Shaping an antibody against ferrous iron transport protein A

An exposed strand needs hydrogen-bond partners, while a helix bearing both charged and oily side chains needs compensation for the former and cover for the latter. This site on ferrous iron transport protein A from Pseudomonadaceae presented an antibody Fv with both problems. All structures and effects described here were predicted by computation and assessed at the interface, not measured.

Target: MHDLQAQRRYRIAGYRPGIGAAFRQRLFSMGLLPGAELQVRRVAPLGDPVQVDTRQCSLVLRRRDLAFLQLTPQD

Starting antibody: VH: QVQLKQSGPGLVQPSQSLSITCTVSGFSLTDYAVHWVRQSPGKGLEWLGLIDGPTIEAYSPAFISRLSISEDNSKSQVFFKMNSLQADDTAIYFCARSLFINGINVFEYWGQGTSVTVSS VL: DIVMTQSQKFMSTTVGDRVSITCKASQNIGSAVAWYQQKPGQSPKLLIYSASTRHTGVPDRFTGSGSGTDFTLTISNMQSEDLADYFCQQTFNPPRQTFGGGTKLEIK

The two are predicted to dock like this:
Amino acid sequence: MHDLQAQRRYRIAGYRPGIGAAFRQRLFSMGLLPGAELQVRRVAPLGDPVQVDTRQCSLVLRRRDLAFLQLTPQD
Amino acid sequence: QVQLKQSGPGLVQPSQSLSITCTVSGFSLTDYAVHWVRQSPGKGLEWLGLIDGPTIEAYSPAFISRLSISEDNSKSQVFFKMNSLQADDTAIYFCARSLFINGINVFEYWGQGTSVTVSS
Amino acid sequence: DIVMTQSQKFMSTTVGDRVSITCKASQNIGSAVAWYQQKPGQSPKLLIYSASTRHTGVPDRFTGSGSGTDFTLTISNMQSEDLADYFCQQTFNPPRQTFGGGTKLEIK
């Protein structure tokens, strides 16, 4: 699904259509919105949780939560 | 009647861990994020992190290496644990709830504060 | 980081006065400012959000104004219970929260 790699950078292109309005607002309130950039810092050994950095903070969340984001790798 | 009640130690030895429990009532942890803010004479108010239940945590970059925030929604409790305390971690620690569900992060409700002194 | 600066740490006032407390943001943040009151030994109390929206139960003698980088909390007809510390907060780039250093109102 999301093949997130440690130390890789991504830009958020949008939210996937299946996201509920309440959860979209939560991601927005965390700075996870279209146009924002994030860098994966860690993927835990079992694949969850994932630590990502934005310009504002460090986030710890699950891969299934990130799956609602349309991510474009930034090489 | 929204309330946040804090428990935890007031005196901590250097290099030890601080644990604070914030027990909430009048709202669901699945609806609102709970934030942690500390206040010290030298640095004033500092945002430390949040948990937005059940699965999202955010941390100030300065604290990610030694702070964890977790919750037990069935008990309406949020847990704050910070490791490796030093003298400049002496502060009053607050839990706080945002004003709106999934909205602007301003803090309408605050716990009473936990005064923490790190003695040498 | 967005830095919020309250240039006056202390302000002298008397009951009945009009007092204006300023806060300056290091970049344009539109109207994304909140104001808090804090009395000794107490938690902060929300007064104003979105620069000018008064929170429920806050007396109308408290008004917020400003946009962009310069923000003001004004207390008209100062009361003795209004002697406190006042802090601004930026709400422009969640989840990060940054606060001004505070302004303490004192009796002249």
């Amino acid at each position: 699904m999301h093949d997130l790699q440690a130390q890789r950078r991504y830009r958020i292109a949008g939210y996937r259509p299946g996201i509920g309005a309440a959860f979209r607002q939560r991601l927005f309130s965390m700075g996870l919105l279209p146009g924002a950039e994030l860098q994966v810092r860690r993927v835990a050994p079992l694949g969850d949780p994932v630590q990502v950095d934005t310009r504002q903070c460090s986030l710890v969340l699950r891969r299934r939560d990130l799956a609602f984001l349309q991510l474009t790798p930034q090489d | 009647q929204v309330q946040l009640k804090q428990s935890g130690p007031g005196l901590v030895q250097p290099s030890q861990s601080l644990s604070i429990t914030c027990t909430v009532s009048g709202f669901s942890l699945t609806d609102y994020a709970v934030h942690w803010v500390r206040q010290s004479p030298g640095k004033g108010l500092e945002w430390l992190g949040l948990i937005d239940g059940p699965t999202i945590e955010a941390y100030s970059p300065a604290f990610i290496s030694r702070l964890s925030i977790s919750e037990d929604n069935s008990k309406s409790q949020v847990f704050f644990k910070m490791n490796s305390l030093q003298a400049d971690d002496t502060a009053i620690y607050f839990c706080a709830r945002s004003l709106f569900i999934n909205g602007i992060n301003v803090f309408e409700y605050w716990g009473q504060g936990t005064s923490v002194t790190v003695s040498s | 980081d967005i830095v919020m600066t309250q240039s006056q740490k202390f302000m002298s006032t008397t009951v009945g006065d009009r007092v204006s407390i300023t806060c300056k943001a290091s970049q344009n943040i539109g109207s994304a400012v909140a104001w808090y009151q804090q009395k000794p030994g107490q938690s902060p109390k929300l007064l104003i959000y979105s620069a000018s929206t008064r929170h429920t139960g806050v007396p109308d003698r408290f008004t917020g104004s400003g946009s962009g980088t310069d923000f003001t909390l004004t207390i008209s007809n100062m009361q003795s219970e209004d002697l406190a510390d006042y802090f601004c907060q930026q709400t422009f780039n969640p989840p990060r929260q940054t606060f001004g250093g505070g302004t303490k109102l004192e009796i002249k």

Numbering is sequential along each chain. Antibody residues carry VH or VL, and unprefixed residues belong to the target. Initially, CDR-H2 paired with the strand at S58 and V60 and reached helical R26 and M30. CDR-H3 met the same helix, and CDR-L3 lay against S29, M30, Q56 and C57. Each design was compared with the baseline, the best design so far.

1. With VH D31W + VH L50V + VH E57F, the modelled interaction got weaker. VH D31 in CDR-H1 had grazed R26, while in CDR-H2, VH L50 had covered M30 and VH E57 had paired with V60. No reliable pose emerged, leaving the individual effects unknown.

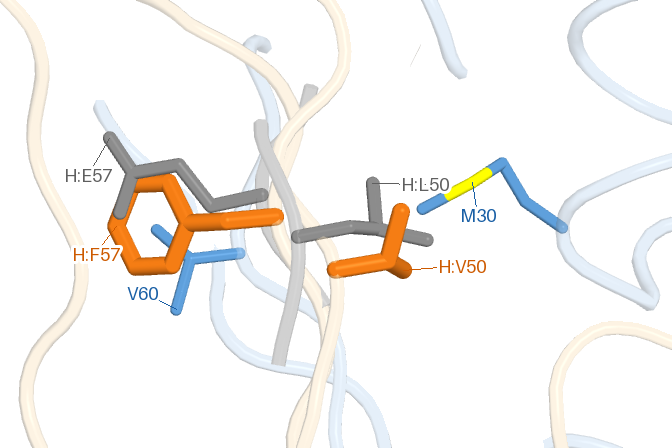
VH E57F and VH L50V near M30 and V60, with old side chains gray, new ones orange and target residues blue. Dashes in these pictures mark polar contacts in a single prediction; the text goes by what most predictions agree on, which may be fewer bonds.

2. VH L99I, in CDR-H3, was computed to be favorable and became the baseline. Neither isomer steadily touched the target, but neighboring VH F100 gained packing on Q25 and F28, and VH D52 a backbone hydrogen bond to R26. Hydrogen bonds from VH T30, VH N102 and VL N93 were lost. Branching nearer the backbone may have reshaped the loop.

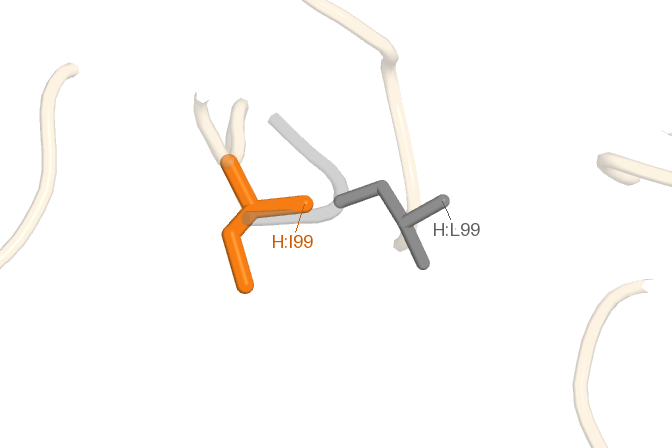
VH L99I, with no target residue close enough to draw.

3. VH D52W + VH I56Y, both in CDR-H2, was expected to reduce affinity sharply. VH D52 had formed a salt bridge with R26, and VH I56 had nestled against F23 and M30. Lost charge pairing or aromatic crowding could be responsible, but the pose was too uncertain to tell.

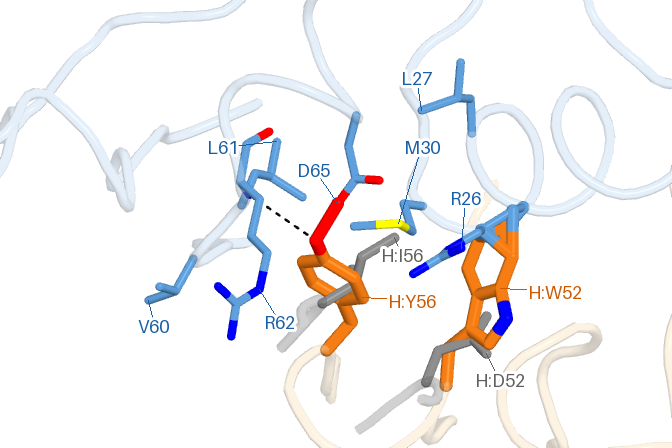
VH D52W and VH I56Y amid R26, M30, L61 and D65.

4. The modelled interface deteriorated badly with VH G53Y + VH I56S + VL R96K. VH G53 had skimmed R26, and VL R96 in CDR-L3 had leaned on Q56. Serine would offer F23 and M30 less nonpolar surface than VH I56 had, though without a dependable structure this remained conjecture.

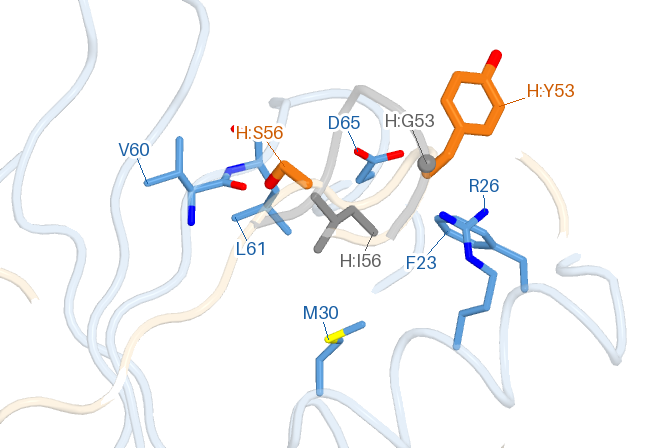
VH I56S and VH G53Y laid onto the baseline pose, near F23, R26 and M30.

5. VH L50E + VH E57T + VL R96K was computed to be strongly unfavorable. The original residues had packed on M30, V60 and Q56, respectively, and the variant could not be placed with confidence. A carboxylate beside oily M30 was one plausible liability.

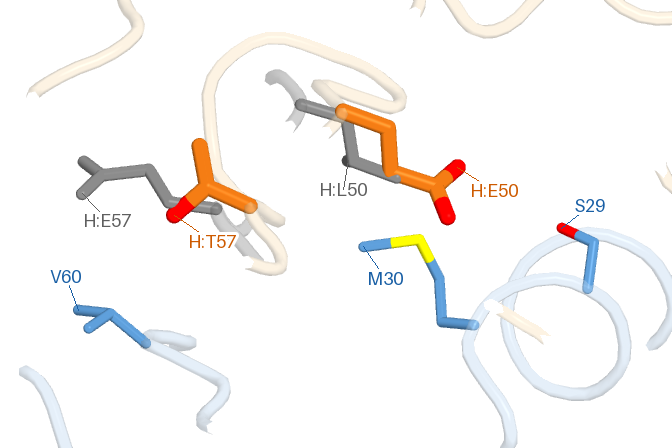
VH L50E and VH E57T near S29, M30 and V60.

6. VH N105S left the modelled interaction essentially unchanged, and the baseline stayed. This CDR-H3 asparagine had hydrogen-bonded to the S29 backbone, whereas the shorter serine made no steady contact. The bond apparently added little, perhaps because water could replace it.

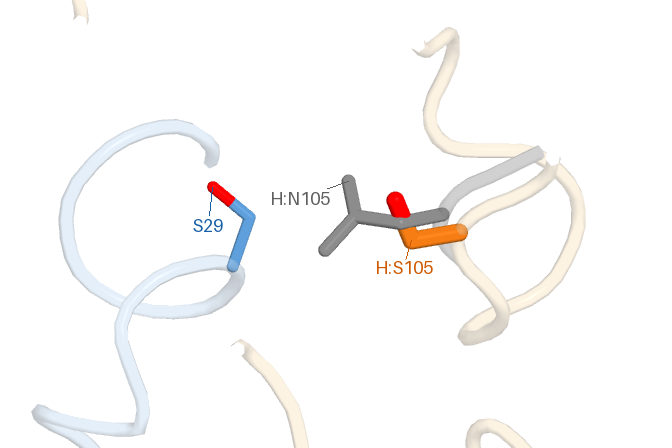
VH N105S beside S29.

7. VL P94Y + VL R96Y made the modelled interaction much weaker. In CDR-L3, VL P94 had packed on S29 and shared a backbone hydrogen bond with G31, while VL R96 had touched Q56. The pose became uncertain, possibly reflecting added bulk or the loss of proline's rigidity.

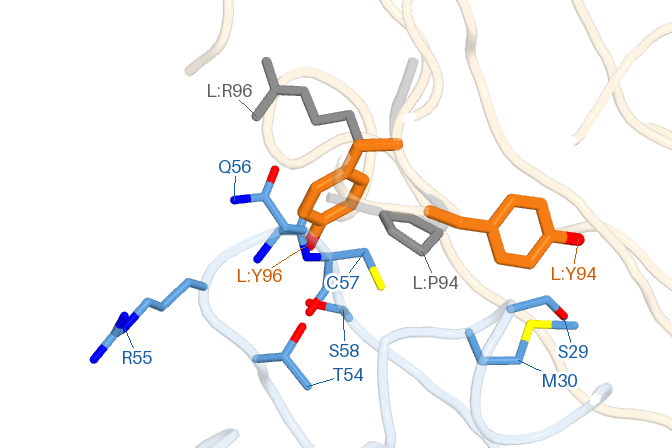
VL P94Y and VL R96Y laid onto the baseline pose, near S29, M30 and Q56.

8. On its own, VH I56Y was expected to reduce affinity greatly. Isoleucine had fitted against F23 and M30, whereas tyrosine yielded no trustworthy pose. This mutation could thus have sufficed to spoil design 3, and the site probably suited a compact aliphatic group better than a large ring.

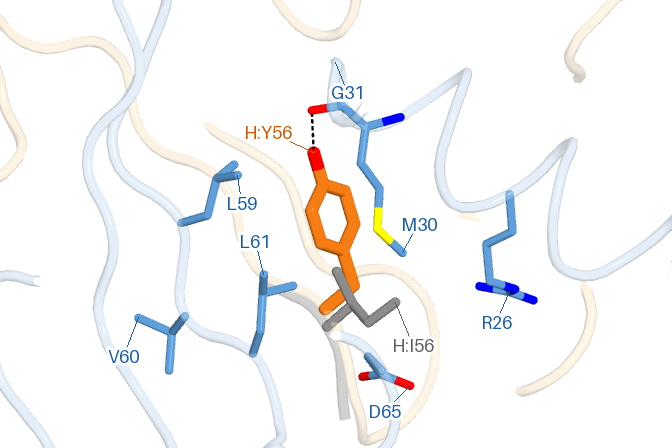
VH I56Y among R26, M30, L61 and D65.

9. For VH E57D + VH N105S, the modelled interface deteriorated severely. The original residues had engaged V60 and the S29 backbone, but the new arrangement was unresolved. Because VH N105S alone had been neutral, suspicion fell on the aspartate, which would offer V60 less hydrocarbon and hold its charge nearer the paired backbones.

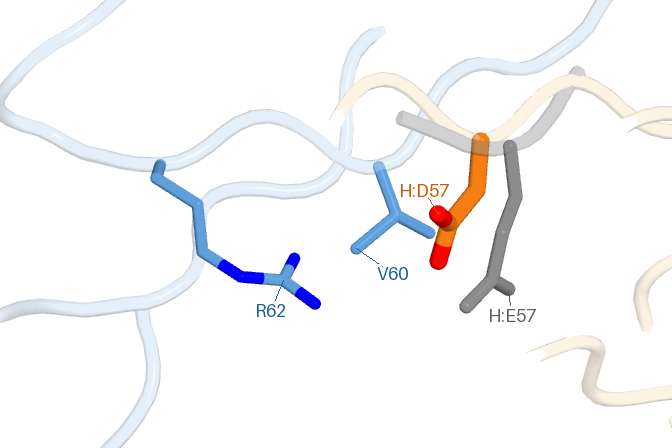
VH E57D near V60 and R62.

10. VH D52L + VH F100L + VL P95G proved highly unfavorable in the computation. It removed the charge partner of R26, the CDR-H3 ring lying on Q25, F28 and S29, and the CDR-L3 proline covering M30 and C57. With no credible pose, these losses could not be weighed separately.

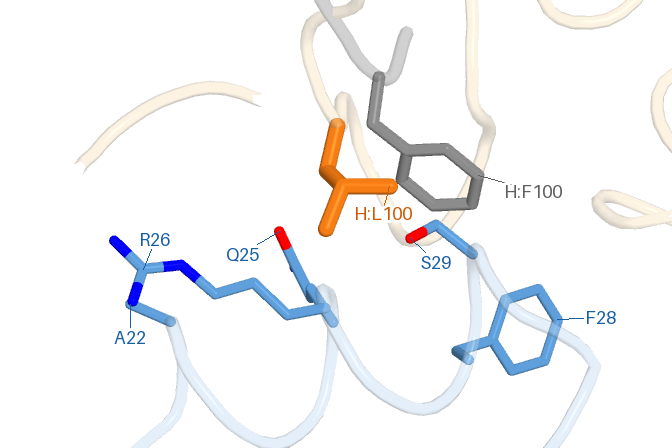
VH F100L near Q25, F28 and S29.

11. VH G53Y + VH Y59F, in CDR-H2, weakened the modelled interaction. VH Y53 made a backbone hydrogen bond to R26, and VH T55 gained a hydrogen bond to R62. VH F59 still paired with S58 but lacked tyrosine's packing on V60. VH L50 also left M30, and VH D52 lost its backbone bond to R26. The losses seemingly outweighed the gains.

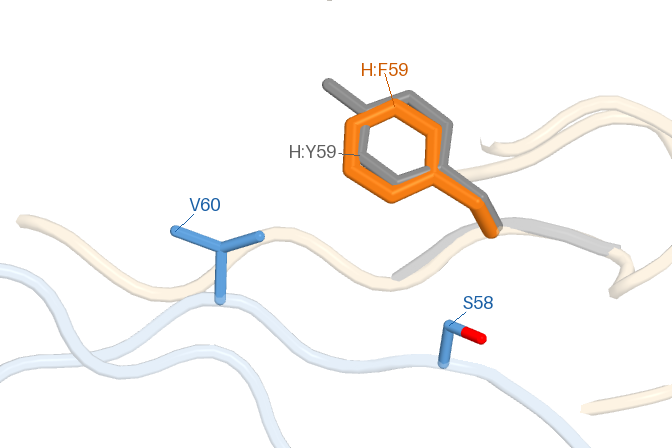
VH Y59F near S58 and V60.

12. With VH Y32H + VL N93T + VL Q97Y, the modelled interface improved, giving a new baseline. VL T93 packed on Q56 as asparagine had, while the other positions, in CDR-H1 and CDR-L3, had no steady target contact before or after. Elsewhere, VH I56 gained packing on L61 and D65 and VH N105 a hydrogen bond to S29, although VH F100 lost touch with S29. The benefit looked indirect and could not be assigned to one mutation.

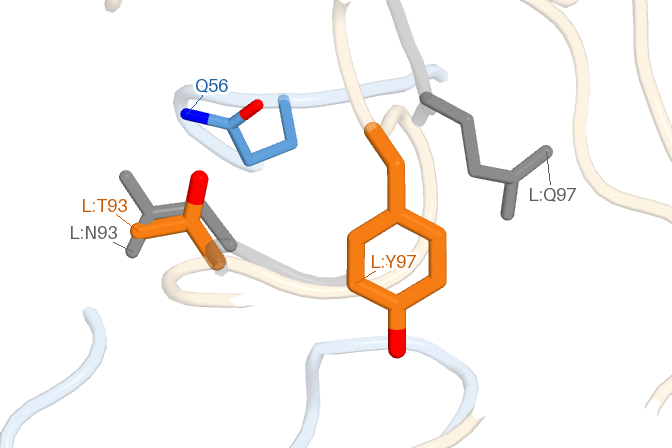
VL N93T and VL Q97Y, with Q56.

13. VH E57M + VH I104T was expected to enhance affinity and was carried forward. Methionine kept the backbone bond to V60 and restored packing that glutamate had by then lost. VH A58 gained contact with C57, while VL R96 stopped packing on Q56. A flexible, uncharged chain plausibly suited the valine, but CDR-H3 position 104 may also have contributed, despite lacking steady contact with either side chain.

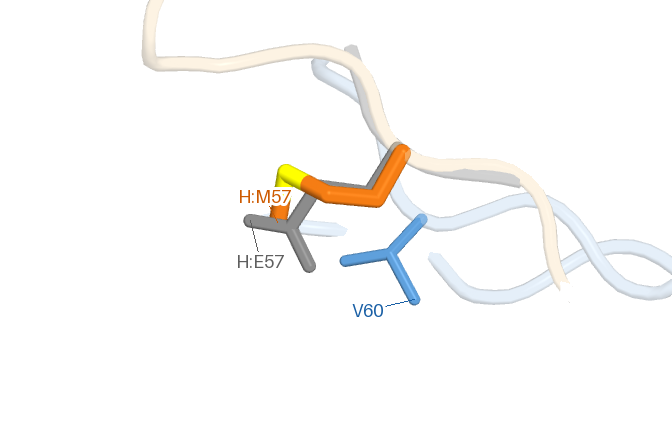
VH E57M beside V60.

14. The modelled interaction became far weaker with VH A58H + VL P95T. The CDR-H2 alanine had sat against C57 and L59, and the proline against M30, Q56 and C57. Histidine may have crowded the strand, or threonine loosened CDR-L3; no firm pose was available to distinguish these.

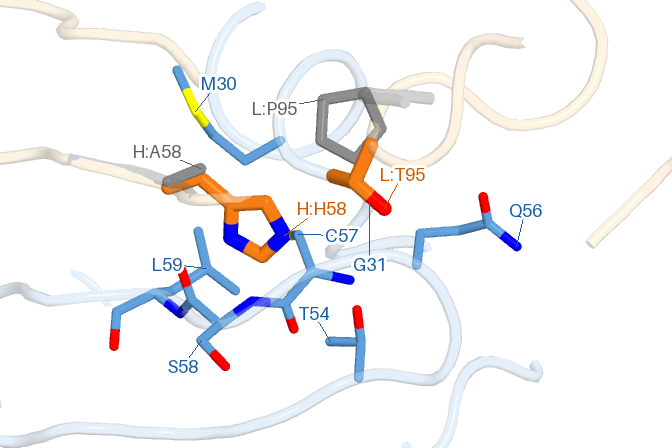
VH A58H and VL P95T laid onto the baseline pose, near M30, Q56, C57 and L59.

15. VH Y59S was computed to be unfavorable. Serine preserved the backbone bond to S58, yet VH M57 lost its packing on V60. The tyrosine may therefore have helped to position its CDR-H2 neighbor.

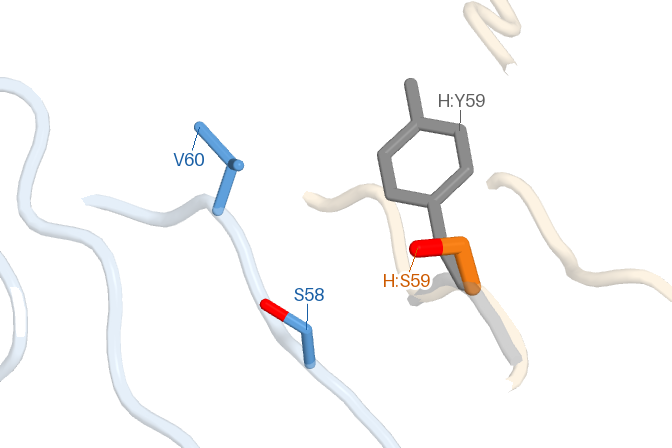
VH Y59S near S58 and V60.

16. VH D52E + VH Y59S was expected to reduce affinity steeply. The S58 bond again survived, and VH M57 again left V60. Glutamate kept the R26 salt bridge and even added packing on R26 and M30. The larger decline than with VH Y59S alone implicated the longer acid, although its contacts did not explain why.

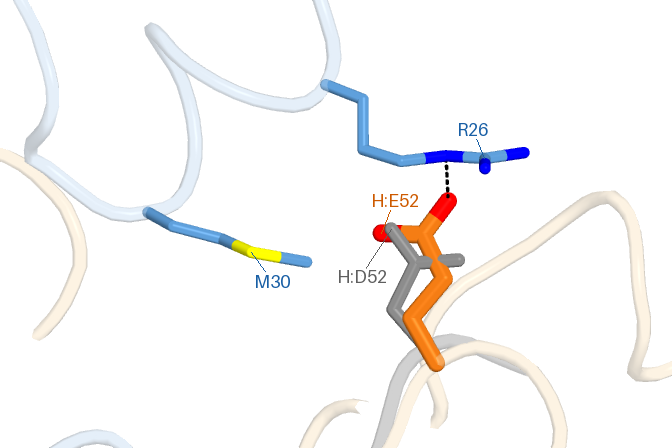
VH D52E near R26 and M30.

17. With VH L50R + VL T93L + VL P95D, the modelled interface deteriorated drastically. VL T93 had rested on Q56, and both VH L50 and VL P95 had covered M30. Placing charges around that methionine was a likely cost, though the pose was unreliable.

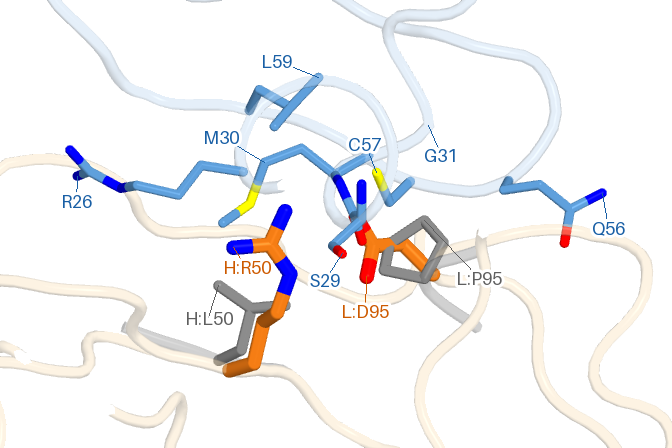
VH L50R and VL P95D laid onto the baseline pose, near M30, Q56 and C57.

Design 13 was the best overall, with a confidently predicted interface and a far stronger modelled interaction than the start. It carried VH Y32H + VH E57M + VH L99I + VH I104T + VL N93T + VL Q97Y.

Final antibody: VH: QVQLKQSGPGLVQPSQSLSITCTVSGFSLTDHAVHWVRQSPGKGLEWLGLIDGPTIMAYSPAFISRLSISEDNSKSQVFFKMNSLQADDTAIYFCARSIFINGTNVFEYWGQGTSVTVSS VL: DIVMTQSQKFMSTTVGDRVSITCKASQNIGSAVAWYQQKPGQSPKLLIYSASTRHTGVPDRFTGSGSGTDFTLTISNMQSEDLADYFCQQTFTPPRYTFGGGTKLEIK

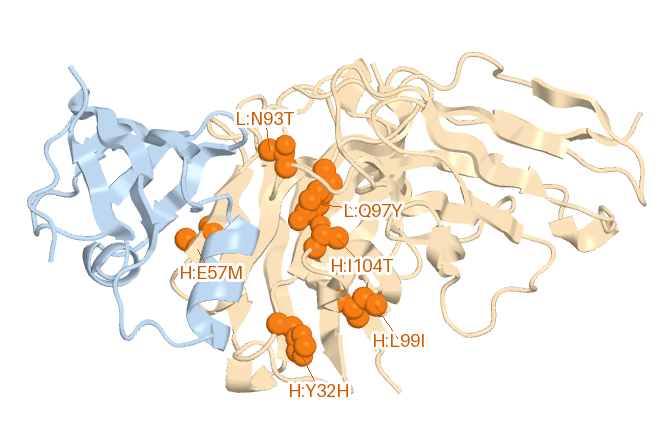
The final complex, with the target pale blue, the antibody pale orange and side chains differing from the start as orange spheres.

The predictions favored a CDR-H2 that paired with the target strand through the backbones of VH M57 and VH Y59, with methionine against V60 and tyrosine retained. They favored nonpolar cover for M30 from VH L50, VH I56 and VL P95, and the short acid VH D52 opposite R26. The best model also placed aromatic VH F100 on Q25 and F28, small VH A58 on C57 and L59, and VL P94 on F28 and S29. Substitutions just outside the contact surface were worth exploring, whereas the side-chain bond from VH N105 appeared dispensable when tested.

The clearest changes to avoid were tyrosine at VH 56 and serine at VH 59, followed by aspartate at VH 57 and glutamate at VH 52. Charges beside M30 and replacement of the CDR-L3 prolines were also predicted to be unfavorable, though only in combination with other mutations.